Scientist: The target is a Cro/CI family transcriptional regulator from Bacillota, possibly just one domain of it. Its sequence is: MRKKKKSSFESSIHVYRAMARMTQQDLANRVGVSRQTIIQLERNKYNPSLLLAHDIANVFGVTIDDVFTFKETLNDDVEQEA

The starting binder is an antibody Fv: VH: QVQLQESGPGLVKPSETLSLTCTVSGGSIALGVFYWGWIRQPPGKGLEWIGSINARGSTNYNPSLKSRVTISVDTSKNQFSLKMNSMTAADTAVYYCARLQTIVRSLGGYSRSYYVDYWGQGTLVTVSS VL: QSALTQPPSVSGAPGQRVAISCTGSSALIGPKGAIHWYQQLPRTAPKLLIYGSSFRPSGVPDRFSGSQSGTSASLVITGLQPEDEADYFCQSYDDSLGPIVFGTGTKVTVL

The two are predicted to dock like this:
């Protein structure tokens, strides 16, 4: 099976929230989403819109790349090139 | 918890420069997640925003004061400072340092706002000969 | 002109409901605006009471509530207590003006 490359990301929201001593509900209030949305983002279970990612980064005064680390992973169902 | 403490002279002569420092404890300016501001209140009167700064040196000033105000930050000392030139009796006030929090909402129409979650105790500055 | 206007004073007996209005231009209090509220007890620094028009930070009693409708915002105190006697300020931000703007202030007196 050859793995195909795909893009993913990991969130550092919990790190920035801890630095700011901000609750998940408070961040949710400030970017206009539910607390559950913030929970899912911190668990890497939710793909935010670009606008939501921008708003979160701006609440912390940093860039999207500071909060979200993008990386490539391999799909299990494909073969690799030689 | 985060605490903010103003320090500086309580008496300034007319035409001279006010210099105040705010020392932050229980939190870090260097983390860069907040704006840090100065607000003043003449005795018995309302509140007036002076300006703010973040850890990277980005400032925002009240336009009515901008020509004579400089705010600076020293992340290594966990301090930020206010200089205000050409002081007059009208500048007599309690001066507060403050930590600012940000609201940004892009969905449903862009909006941005700021509010103060921690205030310093305030320091009275009197301008008198 | 673009200031946020509040009534100079309101009063109520203990246990009563009082409301404080905050009005201004649509640039300061529009559908997109957020109004924040501060309590200033005598001879003390202000303290955050409400942010984002209606959210209470931890530690603020639920008898304080905020709302916004049109170009007006309101802070309501229910079950008025003697310790609520203070000055109350609303505050907004206008991106086009660049400054944080405080309201004119309201003294709440408990009778």
């Amino acid at each position: 099976m050859r793995k195909k490359k795909k893009s993913s990301f990991e969130s550092s929201i919990h790190v920035y929230r801890a630095m700011a001593r901000m609750t998940q509900q408070d961040l949710a209030n400030r970017v206009g989403v539910s607390r559950q949305t913030i929970i899912q983002l911190e668990r890497n279970k939710y793909n935010p819109s670009l606008l939501l990612a921008h708003d979160i980064a701006n609440v912390f005064g940093v860039t999207i790349d500071d909060v979200f680390t993008f990386k490539e992973t391999l799909n299990d169902d494909v073969e690799q090139e030689a | 918890q985060v605490q903010l403490q103003e320090s500086g002279p309580g008496l300034v002569k007319p035409s001279e420069t006010l210099s105040l420092t705010c020392t932050v404890s229980g939190g870090s300016i260097a983390l860069g997640v907040f704006y840090w501001g100065w607000i003043r209140q003449p005795p018995g009167k309302g509140l007036e925003w002076i300006g703010s700064i973040n850890a990277r040196g980005s400032t925002n000033y009240n336009p009515s004061l901008k020509s004579r105000v400089t705010i600076s930050v020293d992340t290594s000392k966990n301090q930020f400072s206010l200089k205000m030139n050409s002081m007059t009796a009208a500048d007599t006030a309690v001066y507060y340092c403050a930590r600012l929090q940000t609201i940004v909402r892009s969905l449903g129409g862009y909006s941005r706002s700021y509010y103060v979650d921690y205030w310093g105790q305030g320091t009275l500055v009197t301008v008198s000969s | 002109q673009s200031a946020l206007t509040q009534p100079p004073s309101v009063s109520g007996a203990p246990g009563q409901r009082v409301a404080i209005s905050c009005t201004g231009s649509s640039a300061l209090i529009g559908p997109k605006g957020a109004i924040h509220w501060y309590q200033q007890l005598p001879r003390t620094a202000p303290k955050l009471l409400i942010y984002g028009s209606s959210f209470r930070p931890s530690g603020v009693p639920d008898r304080f509530s905020g709302s916004q409708s049109g170009t007006s915002a309101s802070l309501v105190i229910t079950g008025l207590q003697p310790e609520d006697e203070a000055d109350y300020f609303c505050q907004s931000y206008d991106d086009s003006l660049g400054p944080i703007v405080f309201g004119t202030g309201t003294k709440v007196t408990v009778l």

Where does it sit on the target?

Colleague: On a mostly helical surface. Heavy CDR1 meets the patch around target M19, A20 and F60, heavy CDR3 reaches across target R30, D55 and V59, and the light chain touches target D26 and N29. Numbering runs sequentially along each chain. All structures and binding outcomes here are model predictions, not measurements. Each variant is compared with the template, the best design so far.

Scientist: What happens with heavy T102N/V104I plus light F55N?

Colleague: Heavy T102 and V104 both hydrogen-bond to target R30 through their backbones. T102 also rests on target V59, V104 on target D55 and N58, and light F55 on target N29. Computed binding goes down sharply. No reliable pose emerges, so contacts cannot show which substitution is responsible.

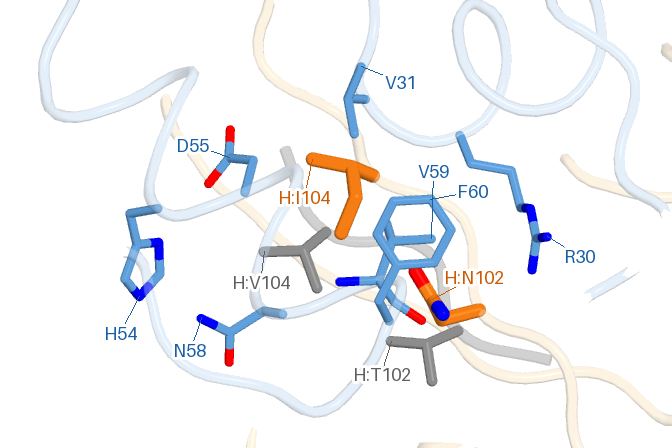
Heavy T102N/V104I is overlaid on the template pose near target R30, D55 and V59, with old side chains gray, new ones orange and target residues blue. Only one of the repeated predictions is pictured each time, with dashes for its possible hydrogen bonds; the discussion ignores those that don't recur across predictions.

Scientist: And heavy L31K/V33G with light Y51W?

Colleague: Heavy L31 lies against target M19, heavy V33 covers target A20 and F60, and light Y51 hydrogen-bonds to target D26 and N29. Predicted affinity is lower. The placement is uncertain, though losing nonpolar packing or the tyrosine hydroxyl could contribute.

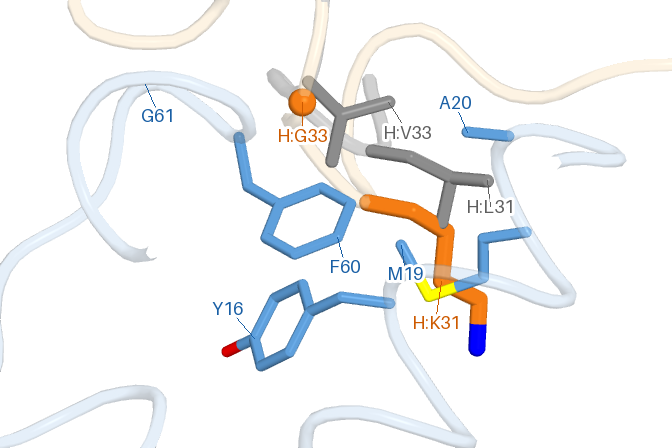
Heavy L31K/V33G is shown with target M19, A20 and F60.

Scientist: How about heavy G26N/L31G/I103W?

Colleague: The heavy G26 backbone bonds to target R21, while heavy L31 and I103 touch target M19 and R30, respectively. Predicted affinity decreases greatly, and there is no dependable pose. Glycine may leave M19 uncovered, or tryptophan may be too bulky.

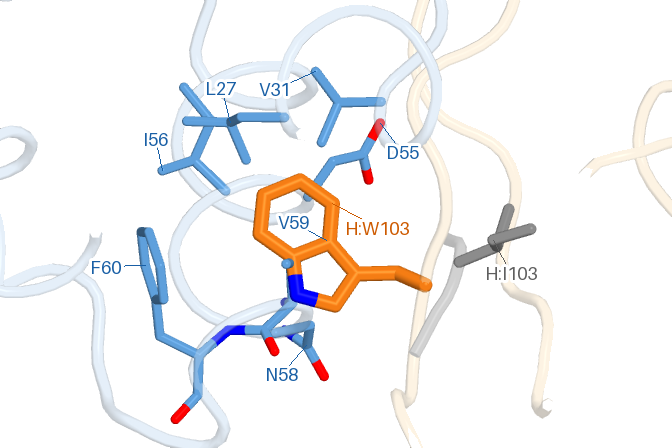
Heavy I103W is overlaid on the template pose near target V31, D55 and V59.

Scientist: What does heavy Q101Y/V104N/Y115W do?

Colleague: All three original residues engage target R30: Q101 and the V104 backbone by hydrogen bonds, Y115 by packing. Computed binding goes down a long way. Without a trustworthy pose, crowding around R30 is only a guess.

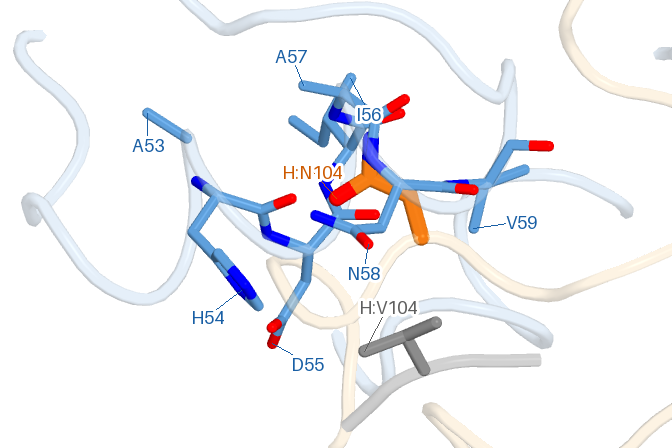
Heavy V104N is overlaid on the template pose beside target D55, N58 and V59.

Scientist: And heavy G26P/G32E/Y115L?

Colleague: Heavy G26 bonds to target R21, heavy G32 just grazes target F60 and G61, and heavy Y115 leans on target R30. Predicted affinity is much lower. The complex is too uncertain to read, but replacing two glycines might distort heavy CDR1. The starting design remains the template.

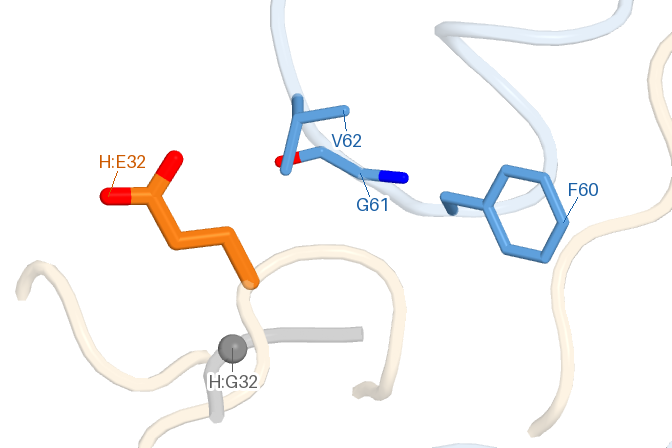
Heavy G32E is overlaid on the template pose near target F60, G61 and V62.

Scientist: What about heavy G32P alone?

Colleague: It replaces that same glycine skimming target F60 and G61. Predicted affinity increases greatly, and this variant becomes the template. Proline nestles against target G61 and V62, and heavy V33 gains a backbone-to-backbone hydrogen bond with target F60. The ring probably adds contact surface while holding the loop in a suitable shape. That seems to outweigh heavy T102 loosening from target R30 and V59, and heavy Y115 from R30.

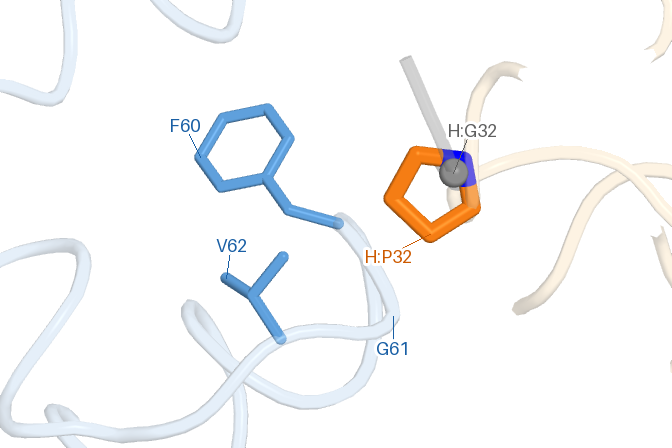
Heavy G32P is shown with target F60, G61 and V62.

Scientist: How does heavy S106L fare?

Colleague: The serine touches target L51 and hydrogen-bonds to target D55 through both side chain and backbone. Computed binding goes down. Leucine contacts both residues but makes neither bond. Heavy R105 also loses its bond to target N29, although heavy T102 regains its bond to target R30. The D55 carboxylate likely prefers a hydroxyl to a hydrocarbon neighbor.

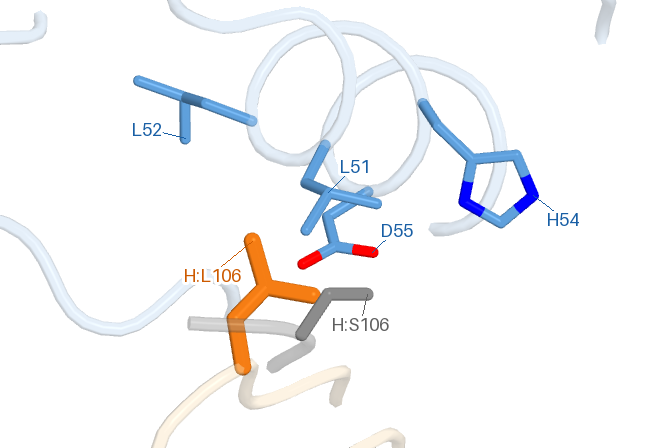
Heavy S106L appears beside target L51 and D55.

Scientist: And heavy L31F?

Colleague: The leucine sits against target M19. With phenylalanine, predicted affinity is lower. The ring still meets M19, so the contacts do not explain the difference.

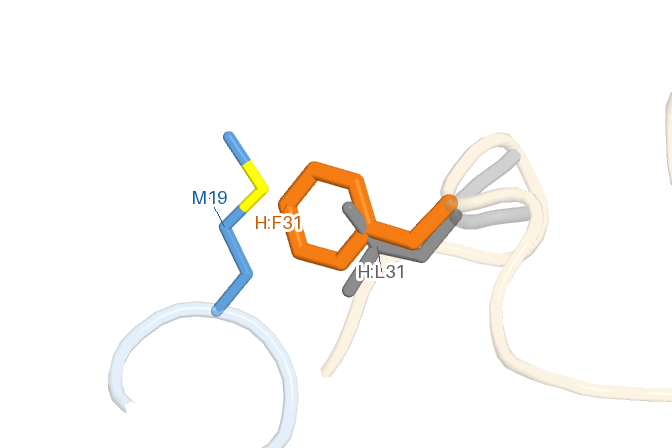
Heavy L31F is shown next to target M19.

Scientist: What comes of heavy P32G/F34Y/L107G?

Colleague: Heavy P32 rests on target G61 and V62, heavy F34 on target A20, and heavy L107 only brushes target L51. Predicted affinity decreases steeply, with no reliable placement. Undoing the helpful proline is a plausible cause, but the other substitutions may contribute.

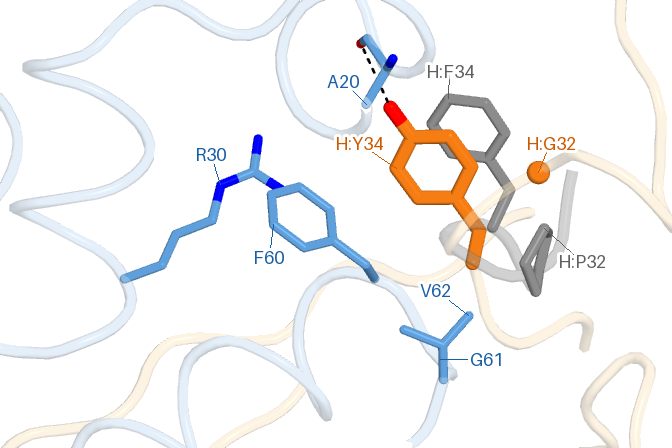
Heavy P32G/F34Y is shown with target A20, F60, G61 and V62.

Scientist: And heavy V104N/R112E with light F55H?

Colleague: Heavy V104 contacts target R30, D55 and N58, heavy R112 hydrogen-bonds to that same N58, and light F55 covers target N29. Computed binding goes down sharply. The pose is unresolved. Lost valine packing or added negative charge near target D55 could matter.

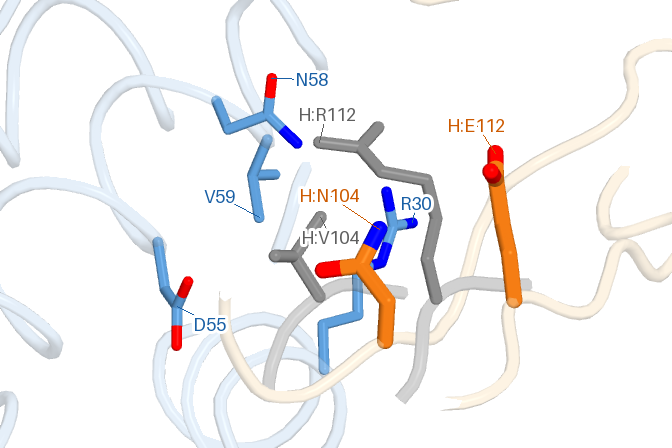
Heavy V104N/R112E appears near target R30, D55 and N58.

Scientist: What does heavy R105D do?

Colleague: The arginine bonds to the backbone of target N29 and lies along target V31 and G32. Predicted affinity decreases. Aspartate keeps the packing but loses the bond, and it sits close to target D55. Heavy V104 and R112 also let go of target N58. Repulsion between the two carboxylates probably compounds the shorter reach.

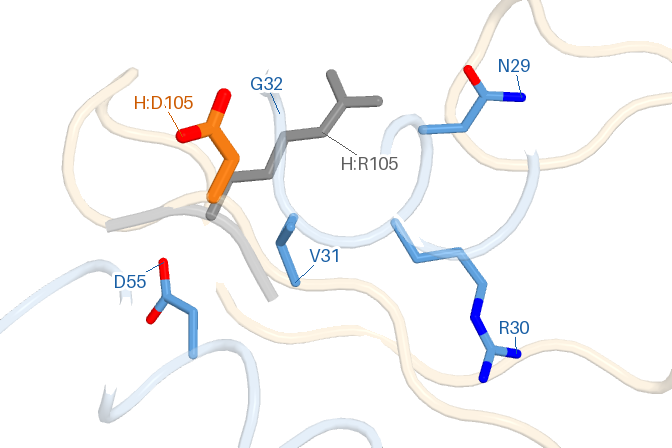
Heavy R105D is shown with target N29, V31, G32 and D55.

Scientist: And heavy R105P?

Colleague: That replaces the same arginine at target N29, V31 and G32. Predicted affinity is far lower, and no convincing pose forms. Like aspartate, proline cannot donate arginine's hydrogen bond, and it may also bend heavy CDR3 unfavorably.

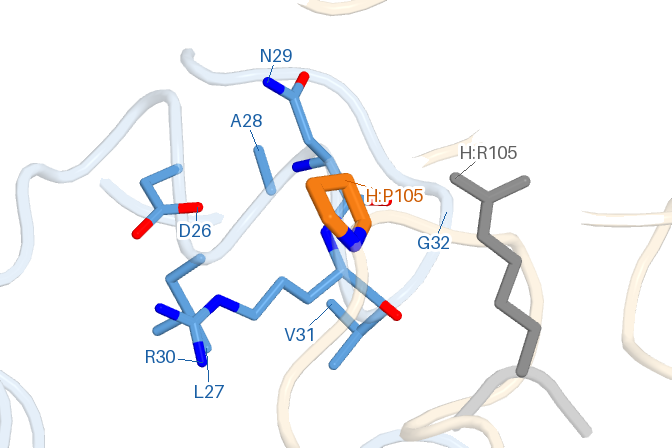
Heavy R105P is overlaid on the template pose near target N29, V31 and G32.

Scientist: How about light G33D?

Colleague: This glycine has no consistent contact with the target. Computed binding is essentially unchanged, so the template stays. Aspartate makes no lasting contact either, which probably explains the tolerance. Heavy T102 and light Y51 pick up contacts with target R30, without evident benefit.

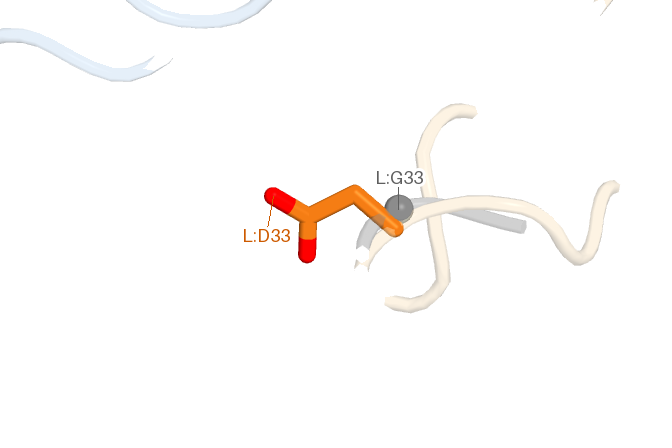
Light G33D is shown with no target residue close enough to draw.

Scientist: What about heavy I103V/V104T with light F55H?

Colleague: Heavy I103 rests on target R30, heavy V104 bonds to R30 while touching target D55 and N58, and light F55 meets target N29. Computed binding goes down substantially. Most contacts survive, but threonine loses the packing against N58, and heavy R105 slips off target V31. The fit may be looser, though such modest shifts hardly explain the whole drop, and no substitution is isolated.

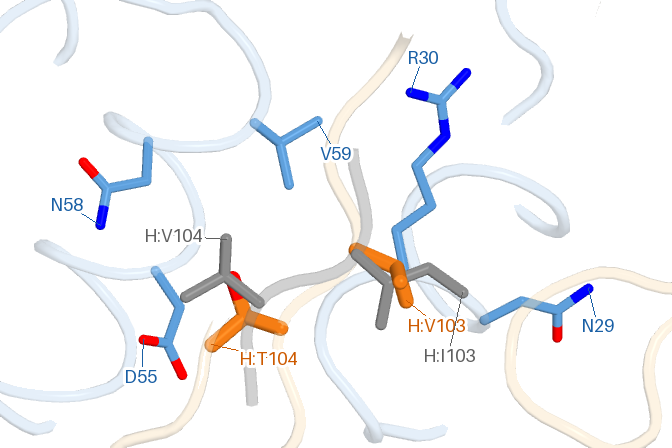
Heavy I103V/V104T appears with target R30, D55 and N58.

Scientist: And heavy Y35T/T102V with light S53N?

Colleague: Heavy Y35 and light S53 have no stable target contact, and heavy T102 only skims target R30 and V59. Predicted affinity is higher, and all three substitutions carry forward. Valine settles against V59, while the other two new residues stay off the target. Exchanging a hydroxyl for a methyl plausibly suits that nonpolar neighbor, but indirect help from the other substitutions cannot be excluded.

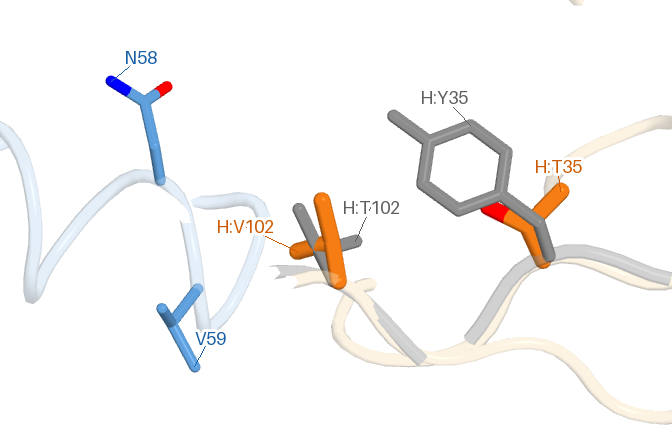
Heavy Y35T/T102V is shown with target N58 and V59.

Scientist: Which design is best overall?

Colleague: The one carrying heavy G32P/Y35T/T102V and light S53N. Its predicted affinity is much higher than the starting design's, and its interface is modelled with confidence. Its sequence is: VH: QVQLQESGPGLVKPSETLSLTCTVSGGSIALPVFTWGWIRQPPGKGLEWIGSINARGSTNYNPSLKSRVTISVDTSKNQFSLKMNSMTAADTAVYYCARLQVIVRSLGGYSRSYYVDYWGQGTLVTVSS VL: QSALTQPPSVSGAPGQRVAISCTGSSALIGPKGAIHWYQQLPRTAPKLLIYGNSFRPSGVPDRFSGSQSGTSASLVITGLQPEDEADYFCQSYDDSLGPIVFGTGTKVTVL

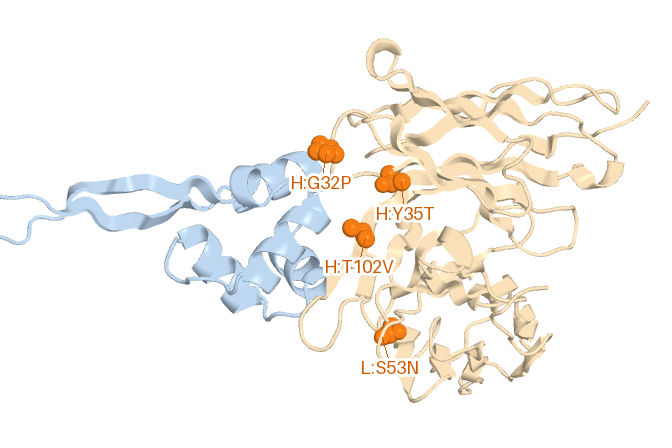
The final complex shows the target in pale blue and the binder in pale orange, with heavy G32P/Y35T/T102V and light S53N as orange spheres.

Scientist: So what does this target want from a binder?

Colleague: The predictions favor a nonpolar heavy CDR1, with L31 on target M19, V33 and F34 around target A20, and proline at heavy 32 against target G61 and V62. That proline is the only gain traced to a single substitution.

In heavy CDR3, they favor aliphatic residues at 102 to 104 against target R30 and V59, arginine at 105 to reach the target N29 backbone, and a small hydrogen-bonding serine at 106 for target D55. Heavy Q101 and Y115 hydrogen-bond to target R30 in the final model, while light Y51 and F55 present aromatic rings to target N29. Support for heavy 31, 32, 105 and 106 comes from single substitutions; the rest relies on contacts and combined changes.

The predictions argue against phenylalanine at heavy 31, aspartate or proline at heavy 105, and a bulky nonpolar group at heavy 106. They also suggest keeping heavy V104, since every variant that replaces it has much lower predicted affinity, though always alongside other substitutions.